A protein surface of strands and loops poses a mixed chemical problem: its nonpolar side chains need covering, while any backbone or charged group buried along with them needs a partner to replace water. Here that surface belongs to a DUF3592 domain-containing protein from Cytophagales, and the binder is a nanobody. All structures and binding outcomes below are computed, and none was measured.

Target sequence: MKNVHRYLPWILVFIAFFWLGWRYYKKEANKKMVEENYFFAVGKISNYGYRGTYRNYYLTYSFKVGDELYSKLTSIPYKLFPDCEYDFSICSDKEFWIAYEIGNPSNSLINLDIEIQGIEDPVPPKNLDGFR

Starting nanobody: QVQLVESGGSLVQPGGSLRLSCAASGRSISYYAVGWFRQAPGKEREFVAAIAGGDDKTNYADSAKGRFTLSRDNTKNTVYLQMNSLKPDDTAVYYCAAVYGSQVASKPEYYNYWGQGTQVTVSS

The two are predicted to dock like this:
Amino acid sequence: MKNVHRYLPWILVFIAFFWLGWRYYKKEANKKMVEENYFFAVGKISNYGYRGTYRNYYLTYSFKVGDELYSKLTSIPYKLFPDCEYDFSICSDKEFWIAYEIGNPSNSLINLDIEIQGIEDPVPPKNLDGFR
Amino acid sequence: QVQLVESGGSLVQPGGSLRLSCAASGRSISYYAVGWFRQAPGKEREFVAAIAGGDDKTNYADSAKGRFTLSRDNTKNTVYLQMNSLKPDDTAVYYCAAVYGSQVASKPEYYNYWGQGTQVTVSS
């Protein structure tokens, strides 16, 4: 009876690993669905920020499909766009390629490595390498 | 943004031929999937044909197969729909539409940019 407290930390570690594994699997499955059937759109950043003591950074991007506007919040590397934290107007005009699942645009990926604002007649990528 | 203008619609007799053009401006059409749709009076807009960006893979509605041919001329920034063996049932306003992609889609709601339409009338 007195060893029940020793097993609780192990049970919590197991639950955390299972949950992390499930999130990874779900993210990869959603990415595969986009890769099988996708169209491109041009997207913009609509929100940029962080949360928590260690500043986990996030952005929200938005894009149109037909008349409908879609938005998605995604995590990003530490301070990917450092000037955006201090002045969002620096980021609000940035444009990126969005790849979205045909028929389900809520499932989308963004390529944050290629900025396309101000480029006349931008060339879309040949594949989804670099899309997250 | 890409802007699309259709042209080439006219009155033609049954069995005749007609070539529709979808001229793009503002952006190169070579990266877009381009679809042709048509709408007869009192009917819903229906898919006719589509050509993918990049590799020019095509898809035709059953009513168009064997009679209609899509092509793209990137030097003129234009997509053509060659319509042969025209029937009275082909009478409609024809629209072109575009979306960035290397795949084709047959549903109008998947296309982001639309032209104004061109009237095709077959027979009397």
């Amino acid at each position: 009876m007195k060893n029940v407290h020793r097993y609780l930390p192990w049970i919590l570690v197991f639950i955390a690993f299972f949950w992390l594994g499930w999130r990874y699997y779900k993210k990869e499955a959603n990415k595969k669905m986009v890769e099988e059937n996708y169209f491109f759109a041009v997207g913009k950043i609509s929100n940029y920020g962080y949360r928590g003591t260690y500043r986990n950074y996030y952005l929200t991007y938005s894009f149109k499909v037909g008349d409908e506007l879609y938005s998605k919040l995604t995590s990003i590397p530490y301070k990917l766009f450092p000037d955006c934290e201090y002045d969002f107007s620096i980021c609000s005009d940035k444009e990126f390629w969005i790849a979205y699942e045909i028929g389900n645009p809520s499932n989308s990926l963004i390529n944050l490595d290629i900025e396309i604002q101000g480029i006349e007649d931008p060339v879309p990528p040949k594949n989804l390498d670099g899309f997250r | 943004q890409v802007q699309l203008v259709e042209s080439g619609g006219s009155l033609v007799q049954p069995g005749g031929s007609l070539r529709l053009s979808c001229a793009a401006s503002g952006r190169s059409i070579s990266y877009y999937a381009v679809g042709w749709f048509r709408q007869a009076p009192g009917k819903e807009r229906e898919f006719v044909a589509a050509i993918a960006g990049g590799d020019d893979k095509t898809n035709y509605a059953d009513s168009a197969k064997g009679r209609f041919t899509l092509s793209r001329d990137n030097t003129k920034n234009t997509v053509y729909l060659q319509m042969n063996s025209l029937k009275p049932d082909d009478t409609a306003v024809y629209y072109c539409a575009a979306v960035y992609g290397s795949q084709v889609a047959s549903k109008p709601e998947y296309y982001n940019y639309w032209g104004q339409g061109t009237q095709v009338t077959v027979s009397s």

Numbering is sequential along each chain and follows no antibody scheme. Residues belong to the binder unless marked as the target's. Each round mutates the incumbent, the best design so far.

Round 1 makes V99→K and G101→N in CDR3, where V99 rests against target F39 and G101 grazes it. Relative to the incumbent, the pair seems to disfavor predicted complex formation. No reliable pose emerges, perhaps because a charged lysine is a poor substitute for valine beside this ring.

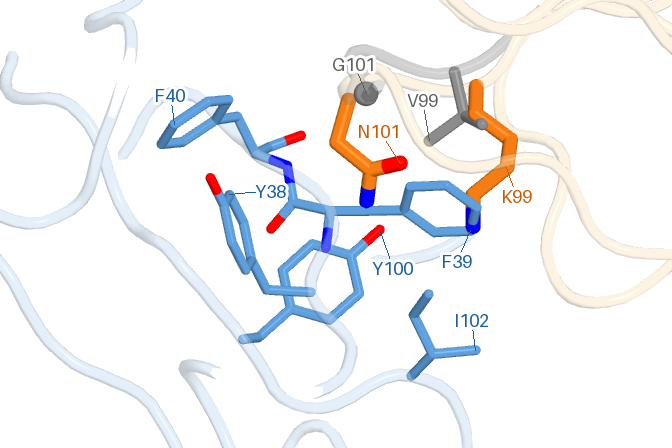
V99→K and G101→N are overlaid near target Y38, F39 and F40, with old side chains gray, new ones orange and target residues blue. Dashes in these pictures mark polar contacts in a single prediction; a bond that most other predictions lack is treated as absent in the text.

Round 2 combines V99→W with N112→Y. Valine contacts target F39, while N112 touches target V65 and hydrogen-bonds to the backbone of target G66. With these mutations, predicted binding would probably be compromised. The binder's placement is uncertain, and the larger rings may not fit.

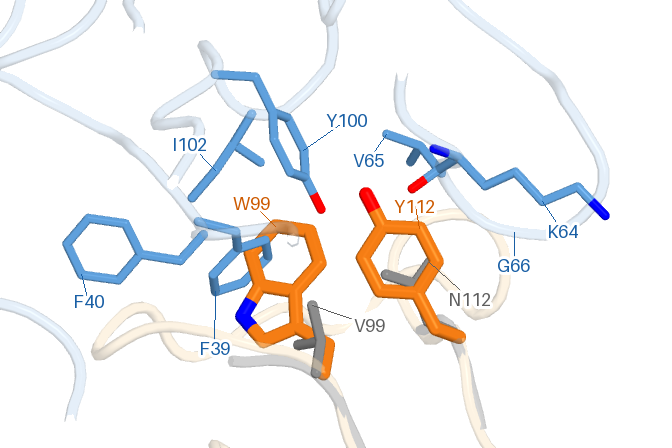
N112→Y and V99→W are overlaid near target F39, V65 and G66.

Round 3 makes R27→Y and S28→H in CDR1, plus Q103→N. R27 lies against target P122, S28 hydrogen-bonds through its backbone to target D121, and Q103 skims target E36 through F39 and I102. The prediction is a probable impairment. Without a dependable pose, the cause is unresolved.

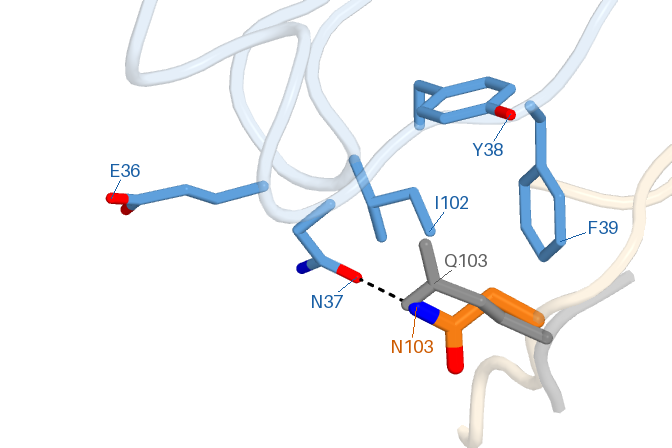
Q103→N is shown with target E36, N37, Y38, F39 and I102.

Round 4 introduces S102→V, Q103→G and Y110→E. S102 has no persistent contact, Q103 makes the same light ones, and Y110 lies on target I102 and G103. Together they seem to favor the modelled complex, and the variant becomes the incumbent.

The pose shifts. V102 packs against target Y38 and pairs with its backbone, while E110 contacts target F39 and hydrogen-bonds to the backbone of target G103. Target D121 gains hydrogen bonds with Q1 and R27 and a salt bridge with R27. S28 loses its bond, and Y31 leaves target V123 and P124. Valine's preference for extended backbone, with a flexible glycine next door, may help CDR3 align with the target strand, although no mutation is isolated.

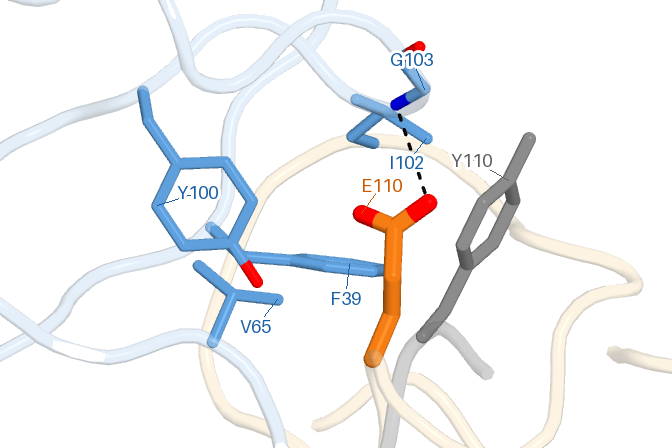
Y110→E is shown with target F39, I102 and G103.

Round 5 makes G101→P, E109→L and Y113→F. G101 brushes target Y38 and F39, E109 pairs with the backbone of target G66, and Y113 touches and hydrogen-bonds to target D121. Predicted binding would probably be severely compromised. No trustworthy pose remains. Proline may distort the loop, and phenylalanine lacks tyrosine's hydrogen-bonding hydroxyl.

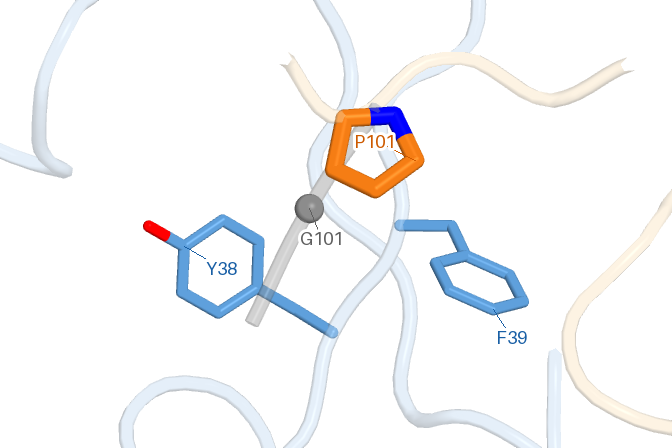
G101→P is shown with target Y38 and F39.

Round 6 joins V99→K, G103→P and Y113→F. The old residues respectively contact target F39, skim target N37, F39 and I102, and bond to target D121. The model indicates a probable large impairment. The complex is poorly defined, and added charge, backbone restriction or the missing hydroxyl could each contribute.

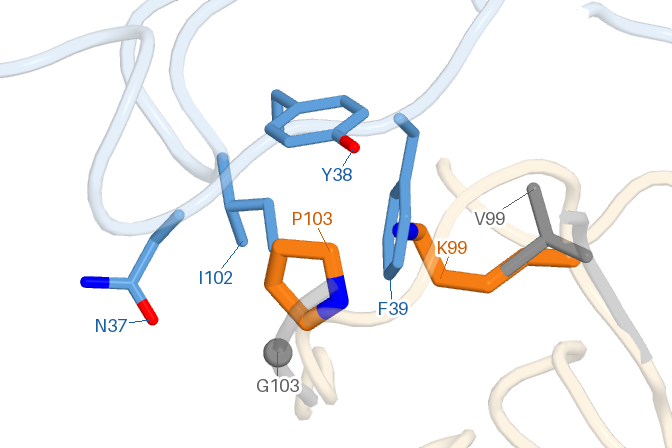
G103→P and V99→K are overlaid near target N37, Y38, F39 and I102.

Round 7 makes V102→P and E110→F, replacing the backbone partner of target Y38 and a residue that contacts target F39 and G103. The pair seems to strongly disfavor predicted complex formation. No pose is convincing. Proline has no amide hydrogen to donate and phenylalanine has no polar side-chain group, so both hydrogen bonds may be at risk.

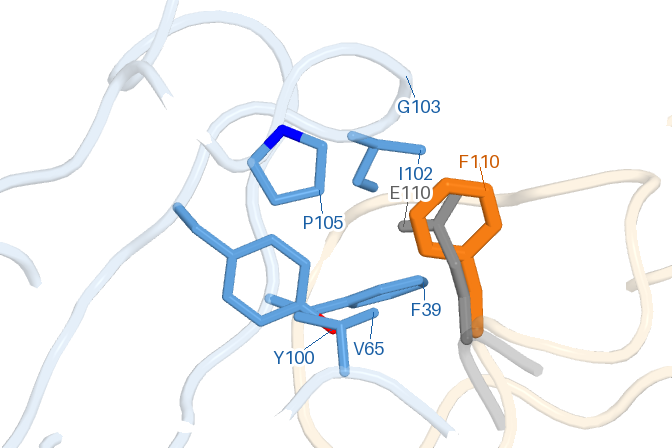
E110→F is shown with target F39, I102 and G103.

Round 8 pairs G103→H with E109→N. Glycine lies lightly against target N37, F39 and I102, and E109 bonds to target G66 through the backbone. Modelled binding would probably be greatly compromised. The pose is unreliable. Asparagine could in principle keep a backbone bond, so crowding by histidine is one plausible cause.

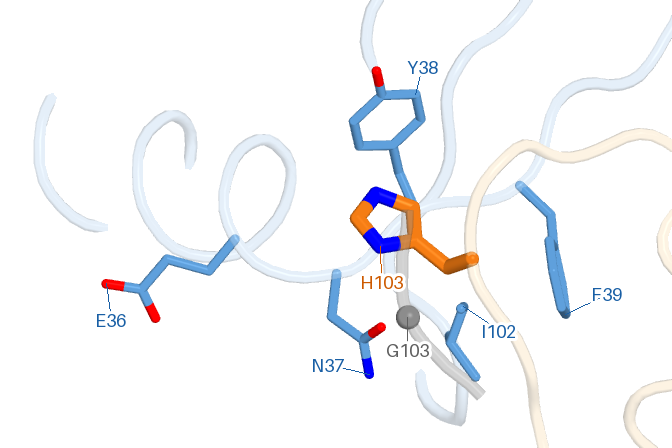
G103→H is shown with target N37, F39 and I102.

Round 9 makes R27→G and G103→L. R27 forms a salt bridge with target D121, bonds to the backbones of target D121 and P122, and touches target V123, while G103 grazes the region around target F39. A large impairment is predicted. The binder finds no clear placement, possibly because it loses arginine's reach and charge while gaining bulk in CDR3.

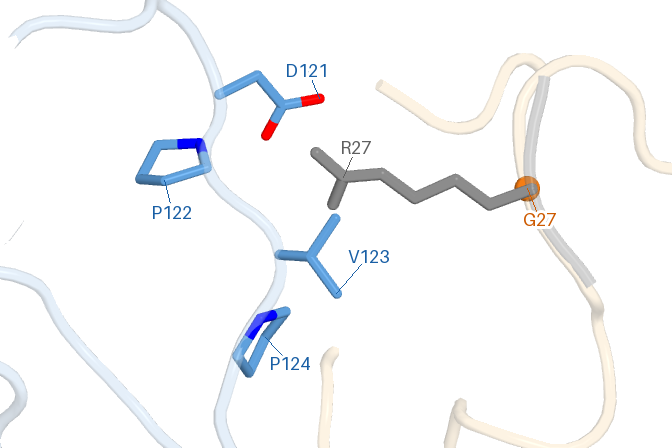
R27→G is overlaid near target D121, P122 and V123.

Round 10 tests R27→Y with A105→I, changing that same partner of target D121 and an alanine resting on target F39. These seem to weigh heavily against the modelled complex. No credible pose results. Tyrosine cannot form the salt bridge, and isoleucine may be too large beside the ring.

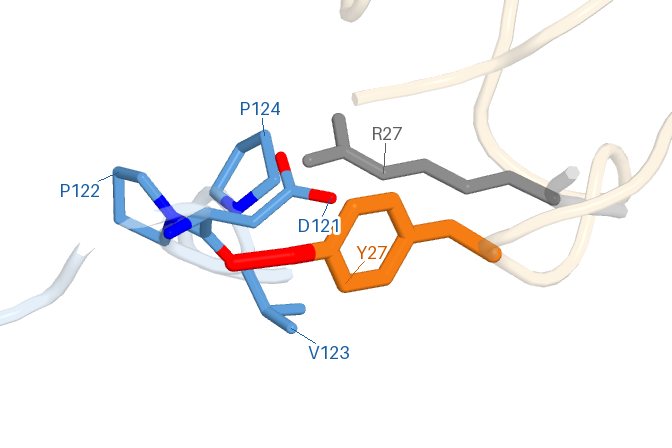
R27→Y is shown with target D121, P122 and V123.

Round 11 makes G101→L, G103→R and Y113→R. Both glycines lightly touch target F39 and its neighbors, and Y113 bonds to target D121. Predicted binding would probably be much weakened. The pose is indeterminate. Arginine could complement the aspartate, but filling both glycine positions may prevent a close approach.

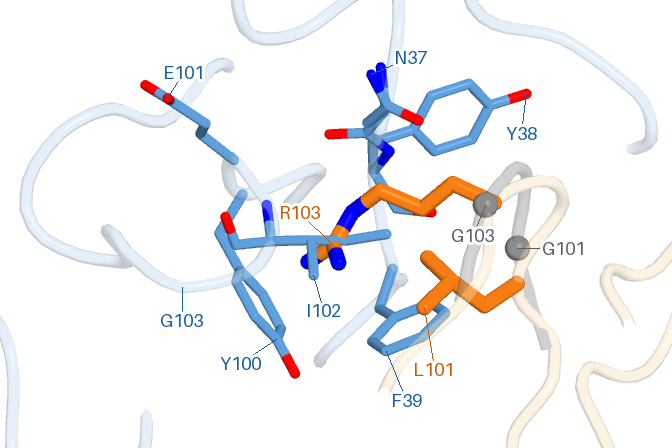
G103→R and G101→L are overlaid near target N37, Y38, F39 and I102.

Round 12 combines V99→F and Y100→E. V99 contacts target F39, while Y100 pairs with the backbone of target F40, packs on target F40 and P124, and bonds to the backbone of target P125. The computed result is a probable large impairment. No firm pose is found. Glutamate likely suits this nonpolar patch poorly, and phenylalanine may crowd position 99.

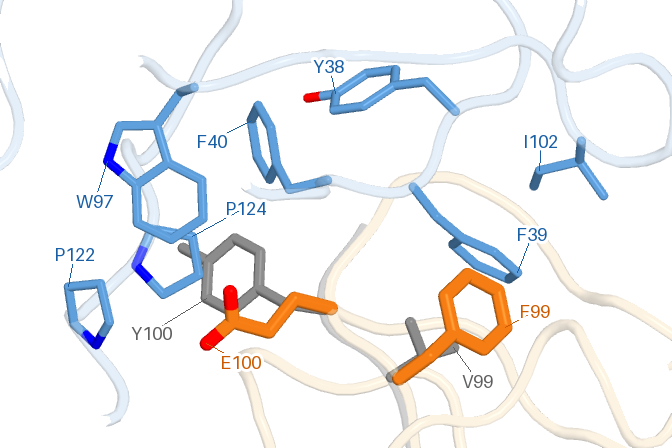
Y100→E and V99→F are overlaid near target F39, F40 and P124.

Round 13 makes V104→T and A105→S. V104 grazes target F39 and I102, and A105 rests on target F39. The pair seems to favor predicted complex formation and is carried forward. Both positions keep their contacts, K107 gains a hydrogen bond to the backbone of target G103, and E110 now touches target Y100. The hydroxyls add polarity with little change in size, which may suit a partly exposed loop, though neither is seen bonding to the target.

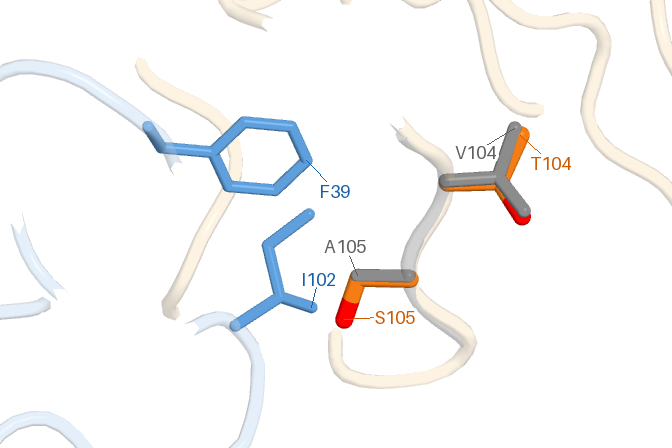
A105→S and V104→T are shown with target F39 and I102.

Round 14 introduces Y32→L and A33→T in CDR1, where Y32 brushes target P124 and A33 contacts target F39. Predicted binding would probably be improved, and this variant becomes the incumbent. L32 has no lasting contact, T33 stays on target F39, and Y31 gains packing against target K126. The K107 bond and the E110 contact with target Y100 disappear. Threonine may cover the ring more fully, but the contacts do not clearly explain the gain.

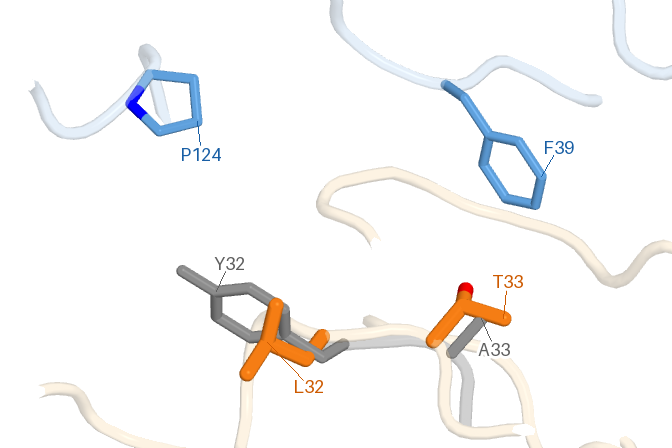
A33→T and Y32→L are shown with target F39 and P124.

Round 15 makes R27→E, Y100→I and G103→R. R27 engages target D121 and V123, Y100 holds target F40 and P124, and G103 skims target N37, F39 and I102. The prediction is a probable severe impairment. The binder adopts a different pose, with I100 on target T60, S71 and L73, R103 on target N47, Y48 and F88, and E27 without a steady partner. Charge reversal near target D121 and altered CDR3 shape may together make the original site untenable.

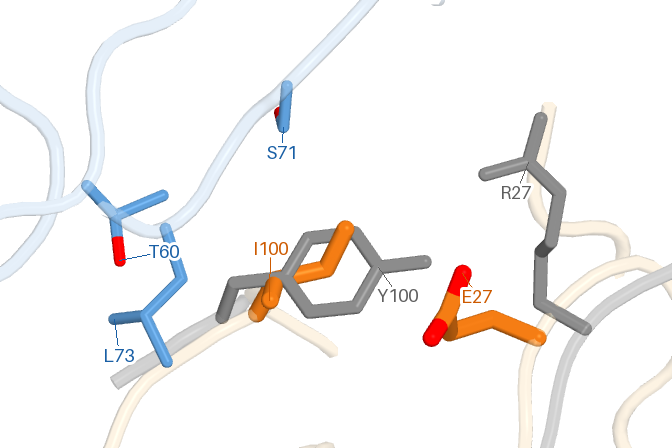
Y100→I and R27→E are shown with target T60, S71 and L73, with the old binder laid onto the variant's pose.

Round 16 tests T104→S, K107→P and N112→S. All make only glancing contacts: T104 with target F39 and I102, K107 with target G103, and N112 with target F40. The set seems to disfavor the modelled complex. S104 keeps its light contacts, while P107 and S112 have no stable ones. Such small losses explain little, and proline may also alter the loop's shape.

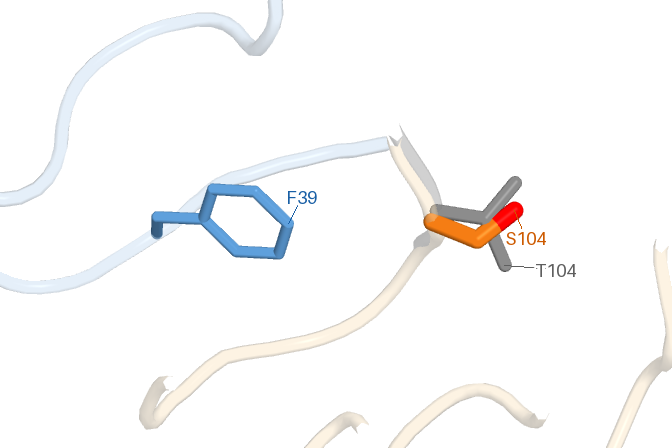
T104→S is shown with target F39.

Round 17 makes V99→P and Y100→L, at the residues lying on target F39 and on target F40 and P124, respectively. Predicted binding would probably be badly compromised. Both replacements nevertheless keep those contacts, including the backbone bond to target F40. K107 regains its bond to target G103 and E110 again touches target Y100, but R27 releases target D121 and V123, and Y31 releases target K126. The altered CDR3 may seat the binder in a way that costs CDR1 its hold.

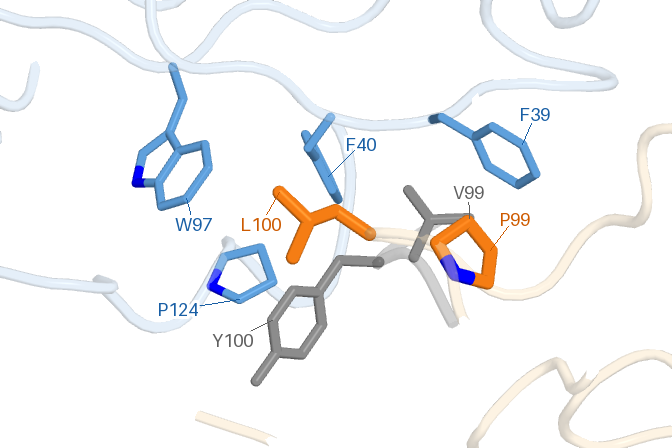
Y100→L and V99→P are shown with target F39, F40 and P124.

The best design overall is that of round 14, carrying Y32→L, A33→T, S102→V, Q103→G, V104→T, A105→S and Y110→E. It has a confidently modelled interface and is predicted to bind far better than the start.

Final nanobody: QVQLVESGGSLVQPGGSLRLSCAASGRSISYLTVGWFRQAPGKEREFVAAIAGGDDKTNYADSAKGRFTLSRDNTKNTVYLQMNSLKPDDTAVYYCAAVYGVGTSSKPEEYNYWGQGTQVTVSS

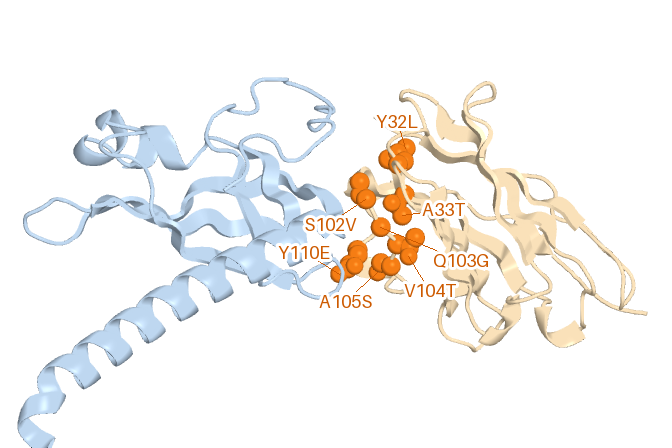
The final complex is shown with the target pale blue, the binder pale orange and side chains that differ from the start as orange spheres.

The predictions favor a CDR3 that pairs with the target's backbone: Y100 with target F40, V102 with target Y38, and E109 with target G66. They favor tyrosine at 100 to cover target F40 and P124, compact side chains at 33, 99 and 105 around target F39, and glutamate at 110 to reach the backbone of target G103. At the target's C-terminal loop, they favor R27 and Q1 beside target D121 and Y31 against target K126.

Designs fare worse in prediction when they carry bulk or charge at 99, side chains in place of the glycines at 101 and 103, proline in CDR3, or replacements for R27, Y100, E109 or Y113. Because every mutation is tested alongside others, these preferences remain inferences about combinations.